Side-chain mutations in a minibinder designed against a YlbF family regulator

Target, a YlbF family regulator from Phycisphaeraceae (possibly a single domain of it): MSDKQAILDAATEVGKLLKGSDAVERLNAAAKAFRDDVTAQRTVVDFNRFLQTLAQKESQGQPIEVEDKRKLTELQDKVASDPQLRNMQKAQMDYVDLLRAVDQAIQAQTGVDDATAGAGGGGNPFGG

Starting minibinder, 73 residues: SKFAAVLRLWKAQQEEVEEEAERIEEEVEEEVEEAEDEEEKEELREEARNQIIFLPLEMVFFQVGLARRVLSD

Folding the sequences together gives this model.
Amino acid sequence: MSDKQAILDAATEVGKLLKGSDAVERLNAAAKAFRDDVTAQRTVVDFNRFLQTLAQKESQGQPIEVEDKRKLTELQDKVASDPQLRNMQKAQMDYVDLLRAVDQAIQAQTGVDDATAGAGGGGNPFGG
Amino acid sequence: SKFAAVLRLWKAQQEEVEEEAERIEEEVEEEVEEAEDEEEKEELREEARNQIIFLPLEMVFFQVGLARRVLSD
């Protein structure tokens, strides 16, 4: 029954509308497609594993060689070109754009400049 | 170097991803416990799986961008 609670209740209703939006529906579809795509999953695993190897070399004082950089570029290209990962990234960017629009609508009412509205990333609809 | 900074940032973010995934799993189990029918329980689990899948991918997309800048110099 506080002003804070009324604000939180309205935010919950916005969340319900977001859940039904095209942007969130595309995120959900992309997540399902990724779960069924072993190649996309392995591409992410391989990228993270190799970064882990490089991080270990760096922590041990071992030099990062030209061949290491070449392999990292190869793995980056695989991530960037995988159809499912491209679809997931597009869906995430569209959702972030929607959240920015919501934030700007709030700012238009309050007159307060929200620092998160200036960033191109950061919003993840599925976490925090 | 900038490349070493990218690697340190990536390593620090992995721990955050694991902790957040654990929080999501704990939260959904509490919500499932309170749900009344199986359709609602499955919807809650599906939402949690989607949240967890995107956590490491957001990090990967971010790191590809950072590493690309460092290597393209």
């Amino acid at each position: 029954m506080s002003d804070k609670q009324a604000i939180l209740d309205a935010a919950t209703e916005v969340g319900k509308l977001l859940k039904g939006s095209d942007a969130v529906e595309r995120l959900n579809a992309a997540a399902k497609a990724f779960r069924d795509d072993v190649t996309a999953q392995r591409t992410v695993v391989d990228f993270n594993r190799f970064l882990q190897t490089l991080a270990q070399k760096e922590s041990q004082g071992q030099p990062i060689e030209v061949e290491d950089k070449r392999k990292l570029t190869e793995l980056q290209d695989k991530v960037a070109s995988d159809p499912q990962l491209r679809n997931m990234q597009k869906a995430q960017m569209d959702y972030v754009d929607l959240l920015r629009a919501v934030d700007q609508a709030i700012q238009a009412q309050t007159g307060v400049d929200d620092a998160t509205a200036g960033a191109g990333g950061g919003g993840n609809p599925f976490g925090g | 170097s900038k490349f070493a900074a990218v690697l340190r940032l990536w390593k620090a973010q992995q721990e955050e991803v694991e902790e957040e995934a654990e929080r999501i799993e704990e939260e959904v189990e509490e919500e499932v416990e309170e749900a009344e029918d199986e359709e609602e329980k499955e919807e809650l689990r599906e939402e949690a799986r989607n949240q967890i899948i995107f956590l490491p991918l957001e990090m990967v997309f971010f790191q590809v961008g950072l590493a690309r800048r460092v290597l393209s110099d």

The site was a largely helical surface, with nonpolar target residues such as Phe34, Phe47, Leu72, Val79 and Met88 bordered by polar ones such as Lys19, Arg35 and Gln92. The binder's second helix supplied most contacts, while its first lay near target Leu51, Leu54 and Glu58. All structures and binding effects described here were computed, and none was measured. Every mutation was in the binder and was made on the running best, initially the starting design.

Mutant 1 was Leu7Met + Phe54Ile + Phe61Trp. Leu7 had touched target Leu54, Ala55 and Glu58; Phe54, target Leu27, Ala31, Met88 and Phe126; and Phe61, target Val79, Leu85, Met88 and Gln89. The mutant was predicted to bind worse and could not be placed reliably on the target. The larger indole may have crowded position 61, although the three mutations were not separated.

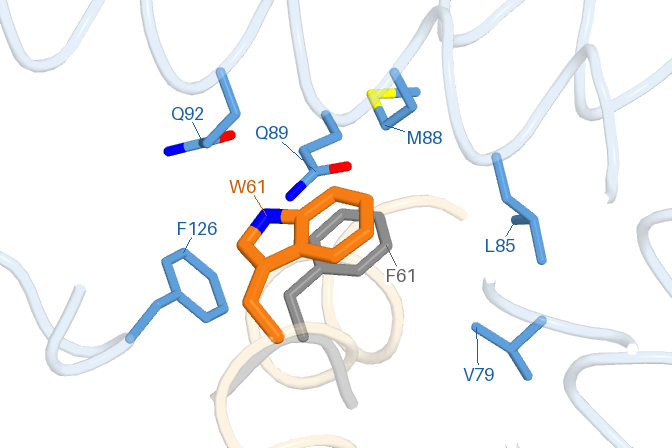
Phe61Trp beside target Val79, Leu85, Met88, Gln89, Gln92 and Phe126, with the old side chain gray, the new one orange and target residues blue. Each close-up shows one of several predicted models, with close polar atoms joined by dashes; the discussion ignores those that don't recur across predictions.

Mutant 2, Trp10His + Phe61Tyr, altered Phe61 together with Trp10, which had hydrogen-bonded to target Asn48 and lain against Leu51, Gln52 and Ala55. It came out behind in the prediction, without a dependable binding geometry. One possible cause was the cost of burying tyrosine's hydroxyl among mostly nonpolar neighbors.

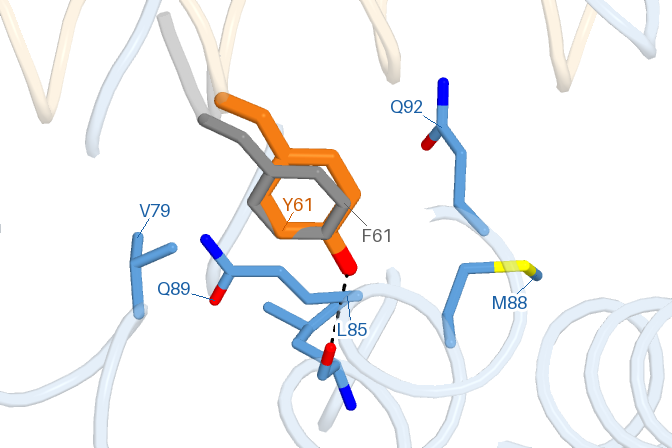
Phe61Tyr with target Val79, Leu85, Met88, Gln89 and Gln92.

In mutant 3, Ala4Pro + Glu47Asp, the original alanine had touched target Glu58 and the glutamate had formed a salt bridge with target Lys19. Predicted binding was essentially unchanged. Both contacts survived, suggesting that the shorter acid still reached the lysine and that proline was tolerated so near the start of a helix.

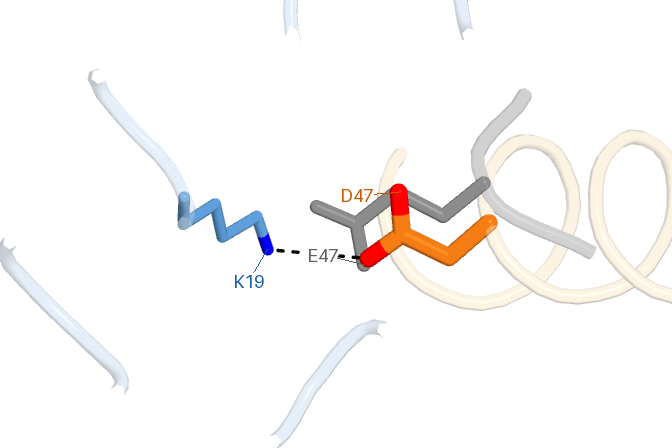
Glu47Asp with target Lys19.

Mutant 4 was Trp10Phe + Gln51His. Trp10 had supplied the hydrogen bond to target Asn48, and Gln51 had rested on target Phe126. The prediction put it about level with the running best. Phe10 touched only target Leu51, His51 had no persistent partner, and binder Phe3 left target Leu54. A new salt bridge from binder Arg8 to target Glu58 may have offset these losses.

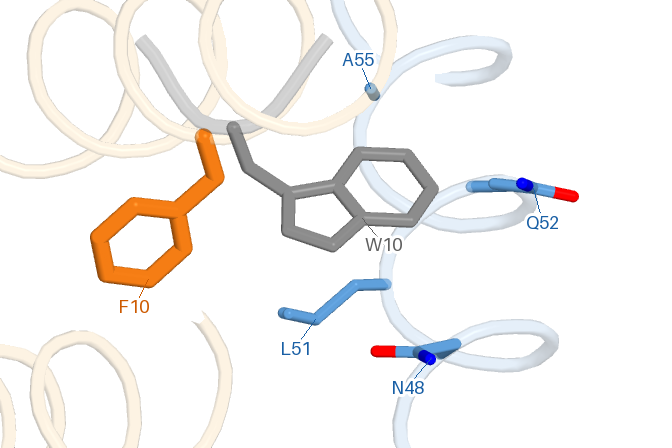
Trp10Phe with target Asn48, Leu51, Gln52 and Ala55.

Mutant 5 combined Trp10His + Arg49Ala + Phe54Val. Trp10 had lain by target Asn48, Arg49 close to the like-charged target Arg35, and Phe54 across target Leu27, Ala31, Met88 and Phe126. The modelled interaction got stronger, and this became the running best. His10 packed against target Asn48, Leu51 and Gln52, Val54 kept target Ala31 and Met88, and Ala49 only grazed Arg35. Binder Arg8 paired with target Glu58, and binder Gln13 and Glu58 reached target Phe126, though binder Asn50 lost its hydrogen bond to target Asn28. Relief of charge repulsion was a plausible contributor, but no mutation was tested alone.

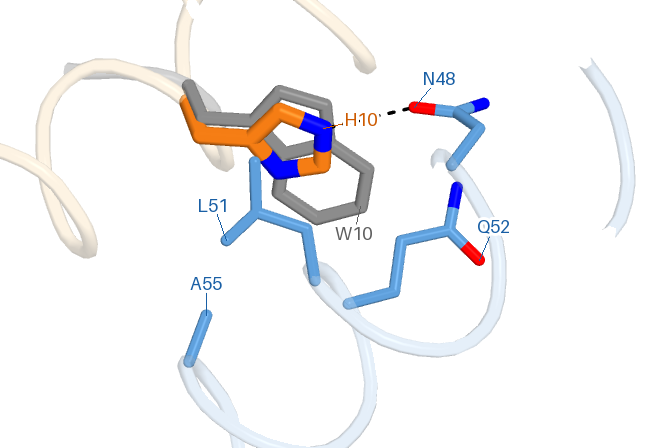
Trp10His with target Asn48, Leu51, Gln52 and Ala55.

Mutant 6 was Gln51Glu + Ala67Phe. Gln51 by then had no lasting target contact, and Ala67 scarcely reached target Leu72 and Gln76. The pair was predicted to improve binding and was carried forward. Glu51 remained unengaged, whereas Phe67 packed against target Leu51 and Leu72, and binder Phe3 gained target Lys69. The ring probably covered nonpolar surface that alanine had left open, though a contribution from Glu51 could not be excluded.

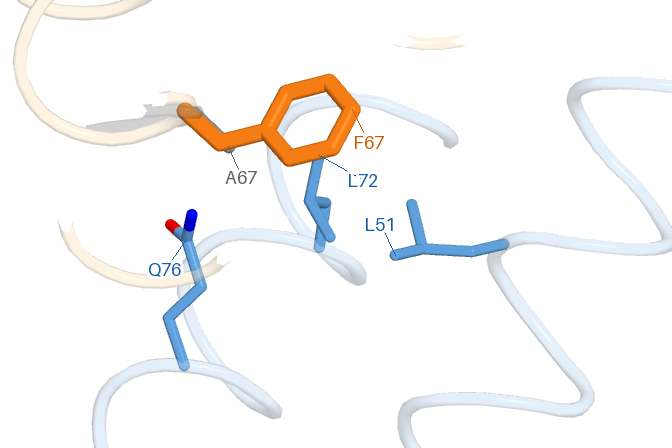
Ala67Phe with target Leu51, Leu72 and Gln76.

Mutant 7, Gln13Met + Glu58Asn, replaced residues that had both rested on target Phe126. It was predicted to weaken binding. Met13 found no regular partner, Asn58 hydrogen-bonded to target Gln92, and binder Met59 also parted from Phe126. Whether these shifts at the target loop caused the setback was unclear.

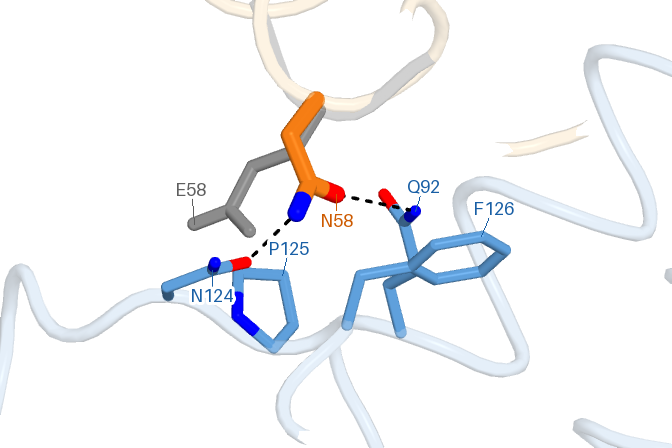
Glu58Asn with target Gln92, Asn124, Pro125 and Phe126.

Mutant 8 was Asn50Ser + Leu55Gln + Leu57Phe. Asn50 had touched target Arg35, Leu55 had no consistent target contact, and Leu57 had nestled among target Phe34, Val44 and Met88. It was predicted to bind far worse, and no trustworthy complex emerged. A rigid ring may have fitted poorly in the space leucine occupied, although either accompanying mutation could also have mattered.

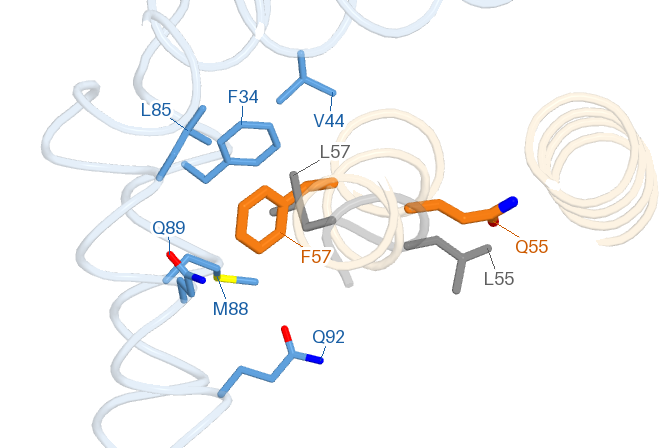
Leu57Phe and Leu55Gln with target Phe34, Val44, Leu85, Met88, Gln89 and Gln92.

In mutant 9, Leu7Lys + Met59Leu, the old leucine had lain against target Leu54 and Ala55, and the methionine against target Phe126. The modelled interaction got much weaker, leaving the binder's placement uncertain. Putting a charge against a nonpolar patch was a likely, though unisolated, cause.

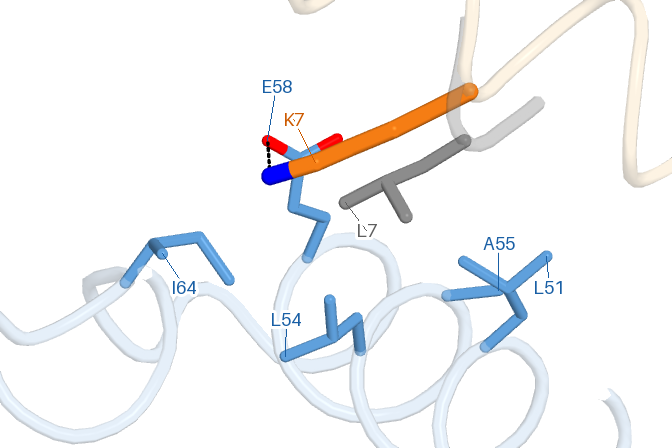
Leu7Lys with target Leu51, Leu54, Ala55, Glu58 and Ile64.

Mutant 10 was Gln13Ile + Phe61Leu. Gln13 had touched target Phe126, while Phe61 had spanned target Val79, Leu85, Met88, Gln89 and Gln92. It came out far behind in the prediction. Ile13 made no sustained contact and Leu61 retained only Gln89. Elsewhere, binder Asn50, Ile53 and Met59 lost contacts, while binder Leu7, His10 and Glu47 gained some. Leucine appeared too small to replace the ring in its pocket.

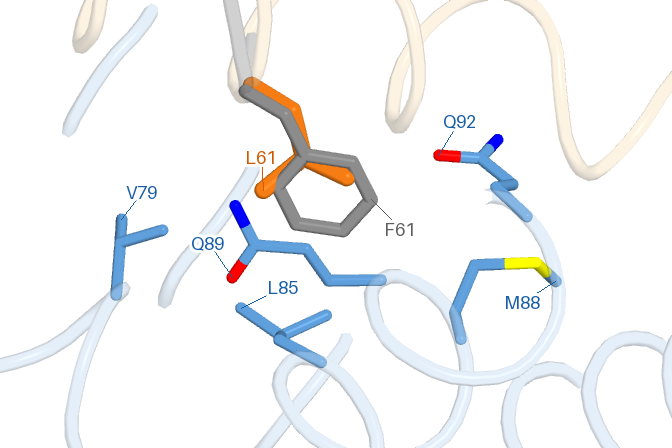
Phe61Leu with target Val79, Leu85, Met88, Gln89 and Gln92.

Mutant 11, Glu33Ala + Gln63Ser, changed a first-helix glutamate with no stable target contact and a glutamine that had leaned on target Phe47. It was predicted to bind better and became the running best. Ser63 still touched Phe47 and Ala33 remained unengaged. Binder Leu7 lost target Ala55, and binder Gln13 and Met59 lost target Phe126. The contacts did not explain the gain, but suggested that those to Phe126 were dispensable.

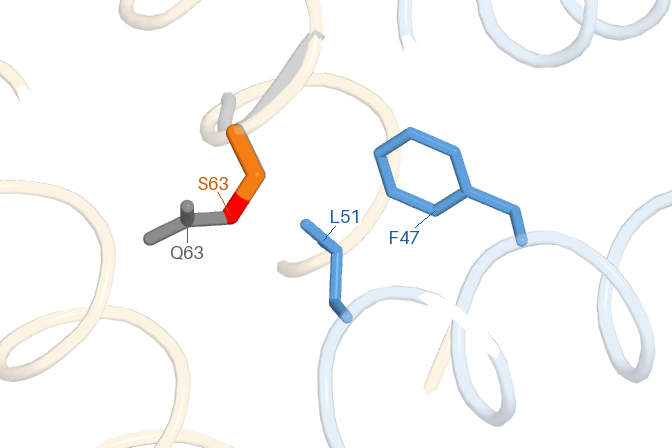
Gln63Ser with target Phe47 and Leu51.

Mutant 12 was Val54Ile + Leu66Glu. Val54 had touched target Ala31, and Leu66 had no persistent target partner. Predicted binding stayed about the same, so neither mutation was kept. Ile54 added target Met88 and Glu66 stayed clear of the interface. Position 54 apparently accepted either branched side chain.

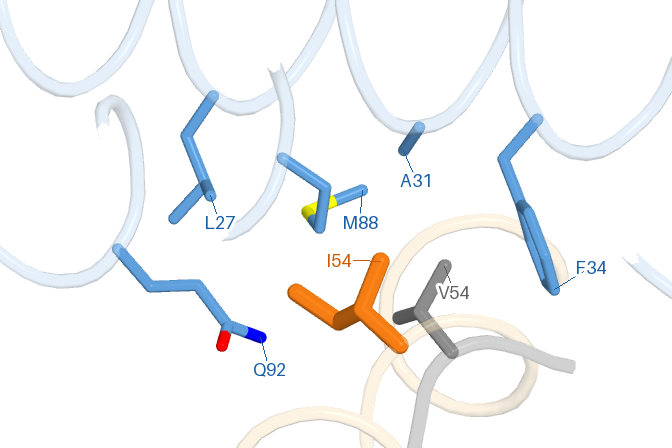
Val54Ile with target Leu27, Ala31, Phe34, Met88 and Gln92.

Mutant 13 combined Phe3Val + Glu46Gln + Val64Ile. Phe3 had packed against target Ile64, Lys69 and Leu72, and Glu46 had brushed target Arg35. Val64 had touched target Phe47, Gln76 and Val79, with a backbone hydrogen bond to Gln76. The combination was predicted to impair binding severely. Val3 lost the ring's contacts, Gln46 remained marginal, and Ile64 kept the packing but not the hydrogen bond. Binder Val54 and Ser63 also lost partners. Removal of the aromatic anchor at position 3 was a plausible main cause.

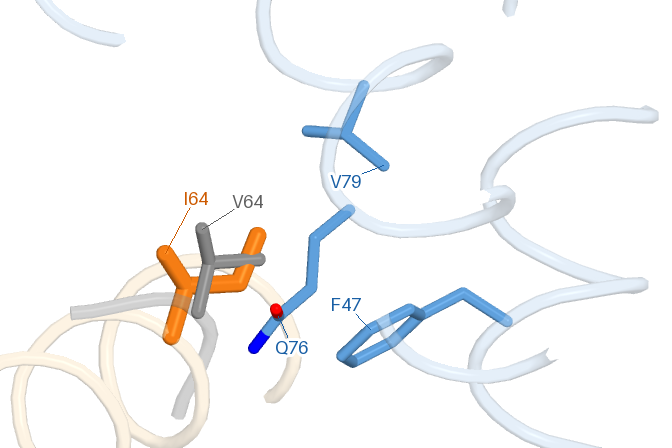
Val64Ile with target Phe47, Gln76 and Val79.

Mutant 14 was Glu47Asp + Ile53Val. Glu47 at this stage had no steady partner, and Ile53 touched target Arg35. It came out ahead in the prediction and was carried forward. Asp47 formed a salt bridge with target Lys19, and Val53 packed against target Ala31, Phe34 and Arg35. Binder Glu46 and Ala49 engaged Arg35, the former through a salt bridge, while binder Val54 shifted from target Ala31 to Leu27. The shorter side chains may have let the helix settle closer. Glu47Asp had brought no gain in mutant 3, hinting that Val53 or the altered background mattered.

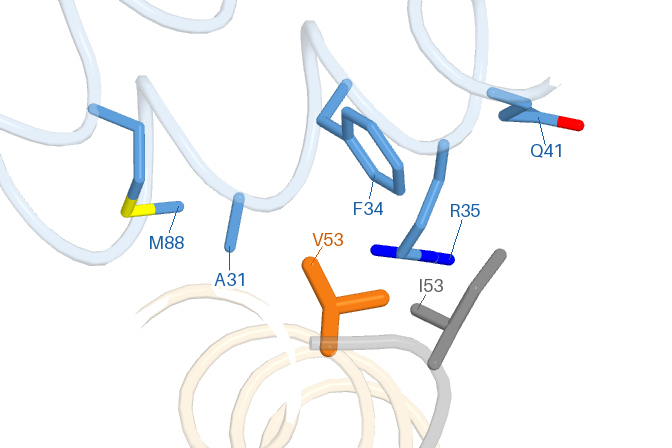
Ile53Val with target Ala31, Phe34, Arg35, Gln41 and Met88.

In mutant 15, Phe3Asn + Glu58Arg, the phenylalanine had contacted target Leu54, Ile64 and Leu72, and the glutamate target Gln92 and Pro125. The modelled interaction got far weaker. Asn3 only skimmed target Lys69, and Arg58 hardly reached Gln92. Binder Ala49, Val53 and Val54 lost contacts, though binder Val60 gained target Val44. As in mutant 13, the result suggested that position 3 needed a large nonpolar group, but Arg58 may have contributed.

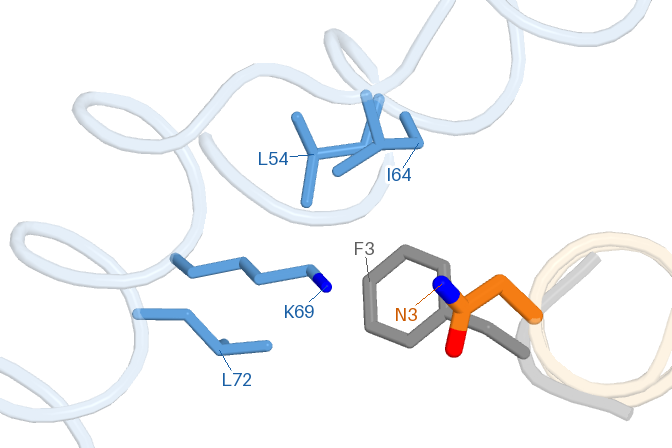
Phe3Asn with target Leu54, Ile64, Lys69 and Leu72.

Mutant 16 was Leu57Lys + Val64Leu. Leu57 had sat among target Phe34, Val44, Leu85 and Met88, while Val64 had touched target Phe47 and Gln76 and hydrogen-bonded to the latter through its backbone. It was predicted to bind much worse, with no reliable docked arrangement. Burying lysine's charge in a hydrophobic pocket was probably costly, and the larger Leu64 may have added strain.

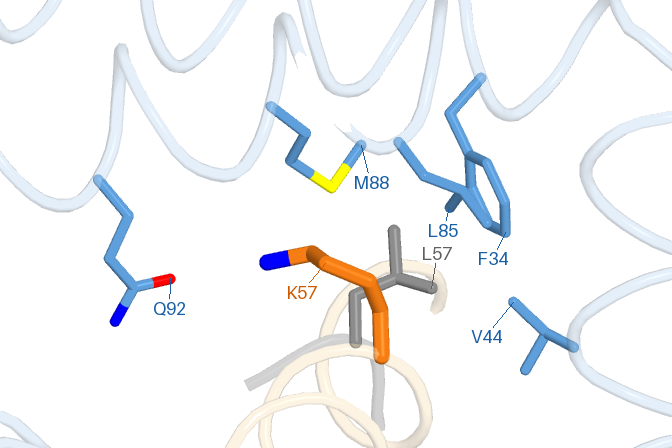
Leu57Lys with target Phe34, Val44, Leu85, Met88 and Gln92.

Mutant 17, Glu58Asn + Gly65Arg, replaced the glutamate next to target Gln92 and Pro125 and a glycine with no regular target contact. The prediction showed little difference, and the running best was retained. Asn58 rested on target Phe126, and Arg65 made only glancing contact with target Gln89. This tolerance suggested that Gln13Met, or the earlier background, had mattered in mutant 7.

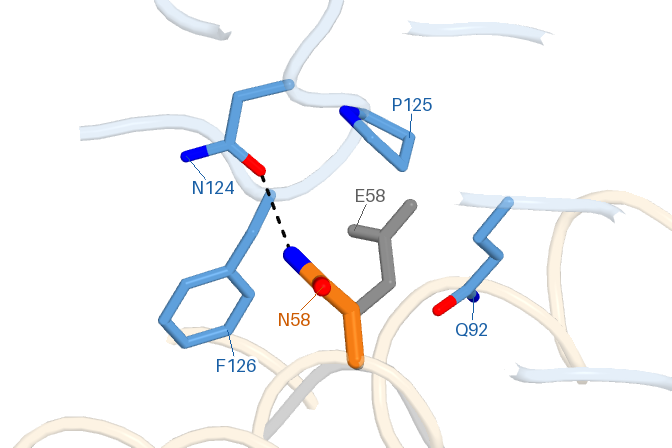
Glu58Asn with target Gln92, Asn124, Pro125 and Phe126.

Mutant 18 was Leu7Tyr + Phe61Gly. Leu7 had touched target Leu54, and Phe61 had filled the space between target Val79, Leu85, Met88, Gln89 and Gln92. The pair was predicted to weaken binding greatly, and the binder's position could not be modelled with confidence. Glycine presumably emptied the pocket and destabilized the helix, while tyrosine may have been too bulky at position 7.

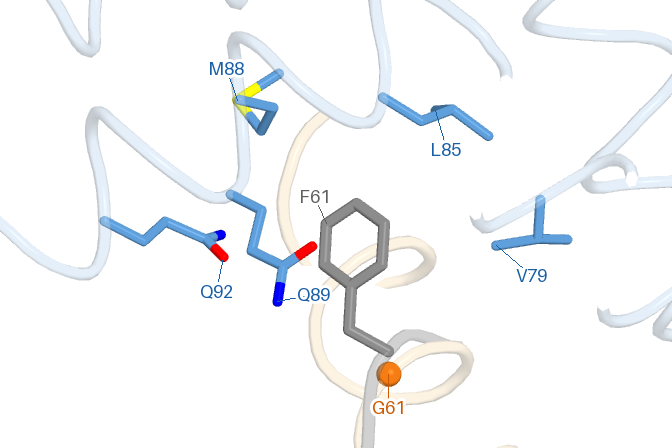
Phe61Gly with target Val79, Leu85, Met88, Gln89 and Gln92.

The overall best was mutant 14, which carried Trp10His + Glu33Ala + Glu47Asp + Arg49Ala + Gln51Glu + Ile53Val + Phe54Val + Gln63Ser + Ala67Phe. It was predicted to bind far better than the starting design, with a confidently modelled interface.

Final sequence: SKFAAVLRLHKAQQEEVEEEAERIEEEVEEEVAEAEDEEEKEELREDAANEIVVLPLEMVFFSVGLFRRVLSD

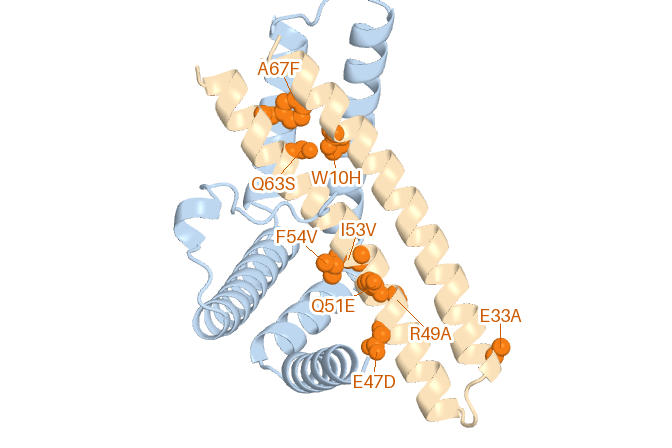
The whole final complex, with the target pale blue, the binder pale orange and side chains that differ from the start as orange spheres.

The predictions favored a closely fitted nonpolar strip on the binder's second helix: Leu57 against target Phe34, Val44, Leu85 and Met88; Phe61 against target Val79, Leu85 and Met88; Val60 and Val64 against target Phe47; and Phe67 against target Leu51 and Leu72. On the first helix, they favored Phe3 and Leu7 against the patch around target Leu54. Compact side chains sufficed at binder positions 53, 54 and 63. Around this core, the preferred design paired binder Glu46 with target Arg35, Asp47 with target Lys19, Arg8 with target Glu58 and Arg68 with target Asp77, while binder His10 and Asn50 hydrogen-bonded to target Asn48 and Arg35, respectively.

Every mutant that replaced binder Phe3, Leu7, Leu57, Phe61 or Val64 was predicted to bind worse, although each carried other mutations too. On that evidence, the predictions favored preserving the size and shape of these side chains, keeping charges out of the nonpolar pockets, and avoiding a positive residue at binder position 49 beside target Arg35.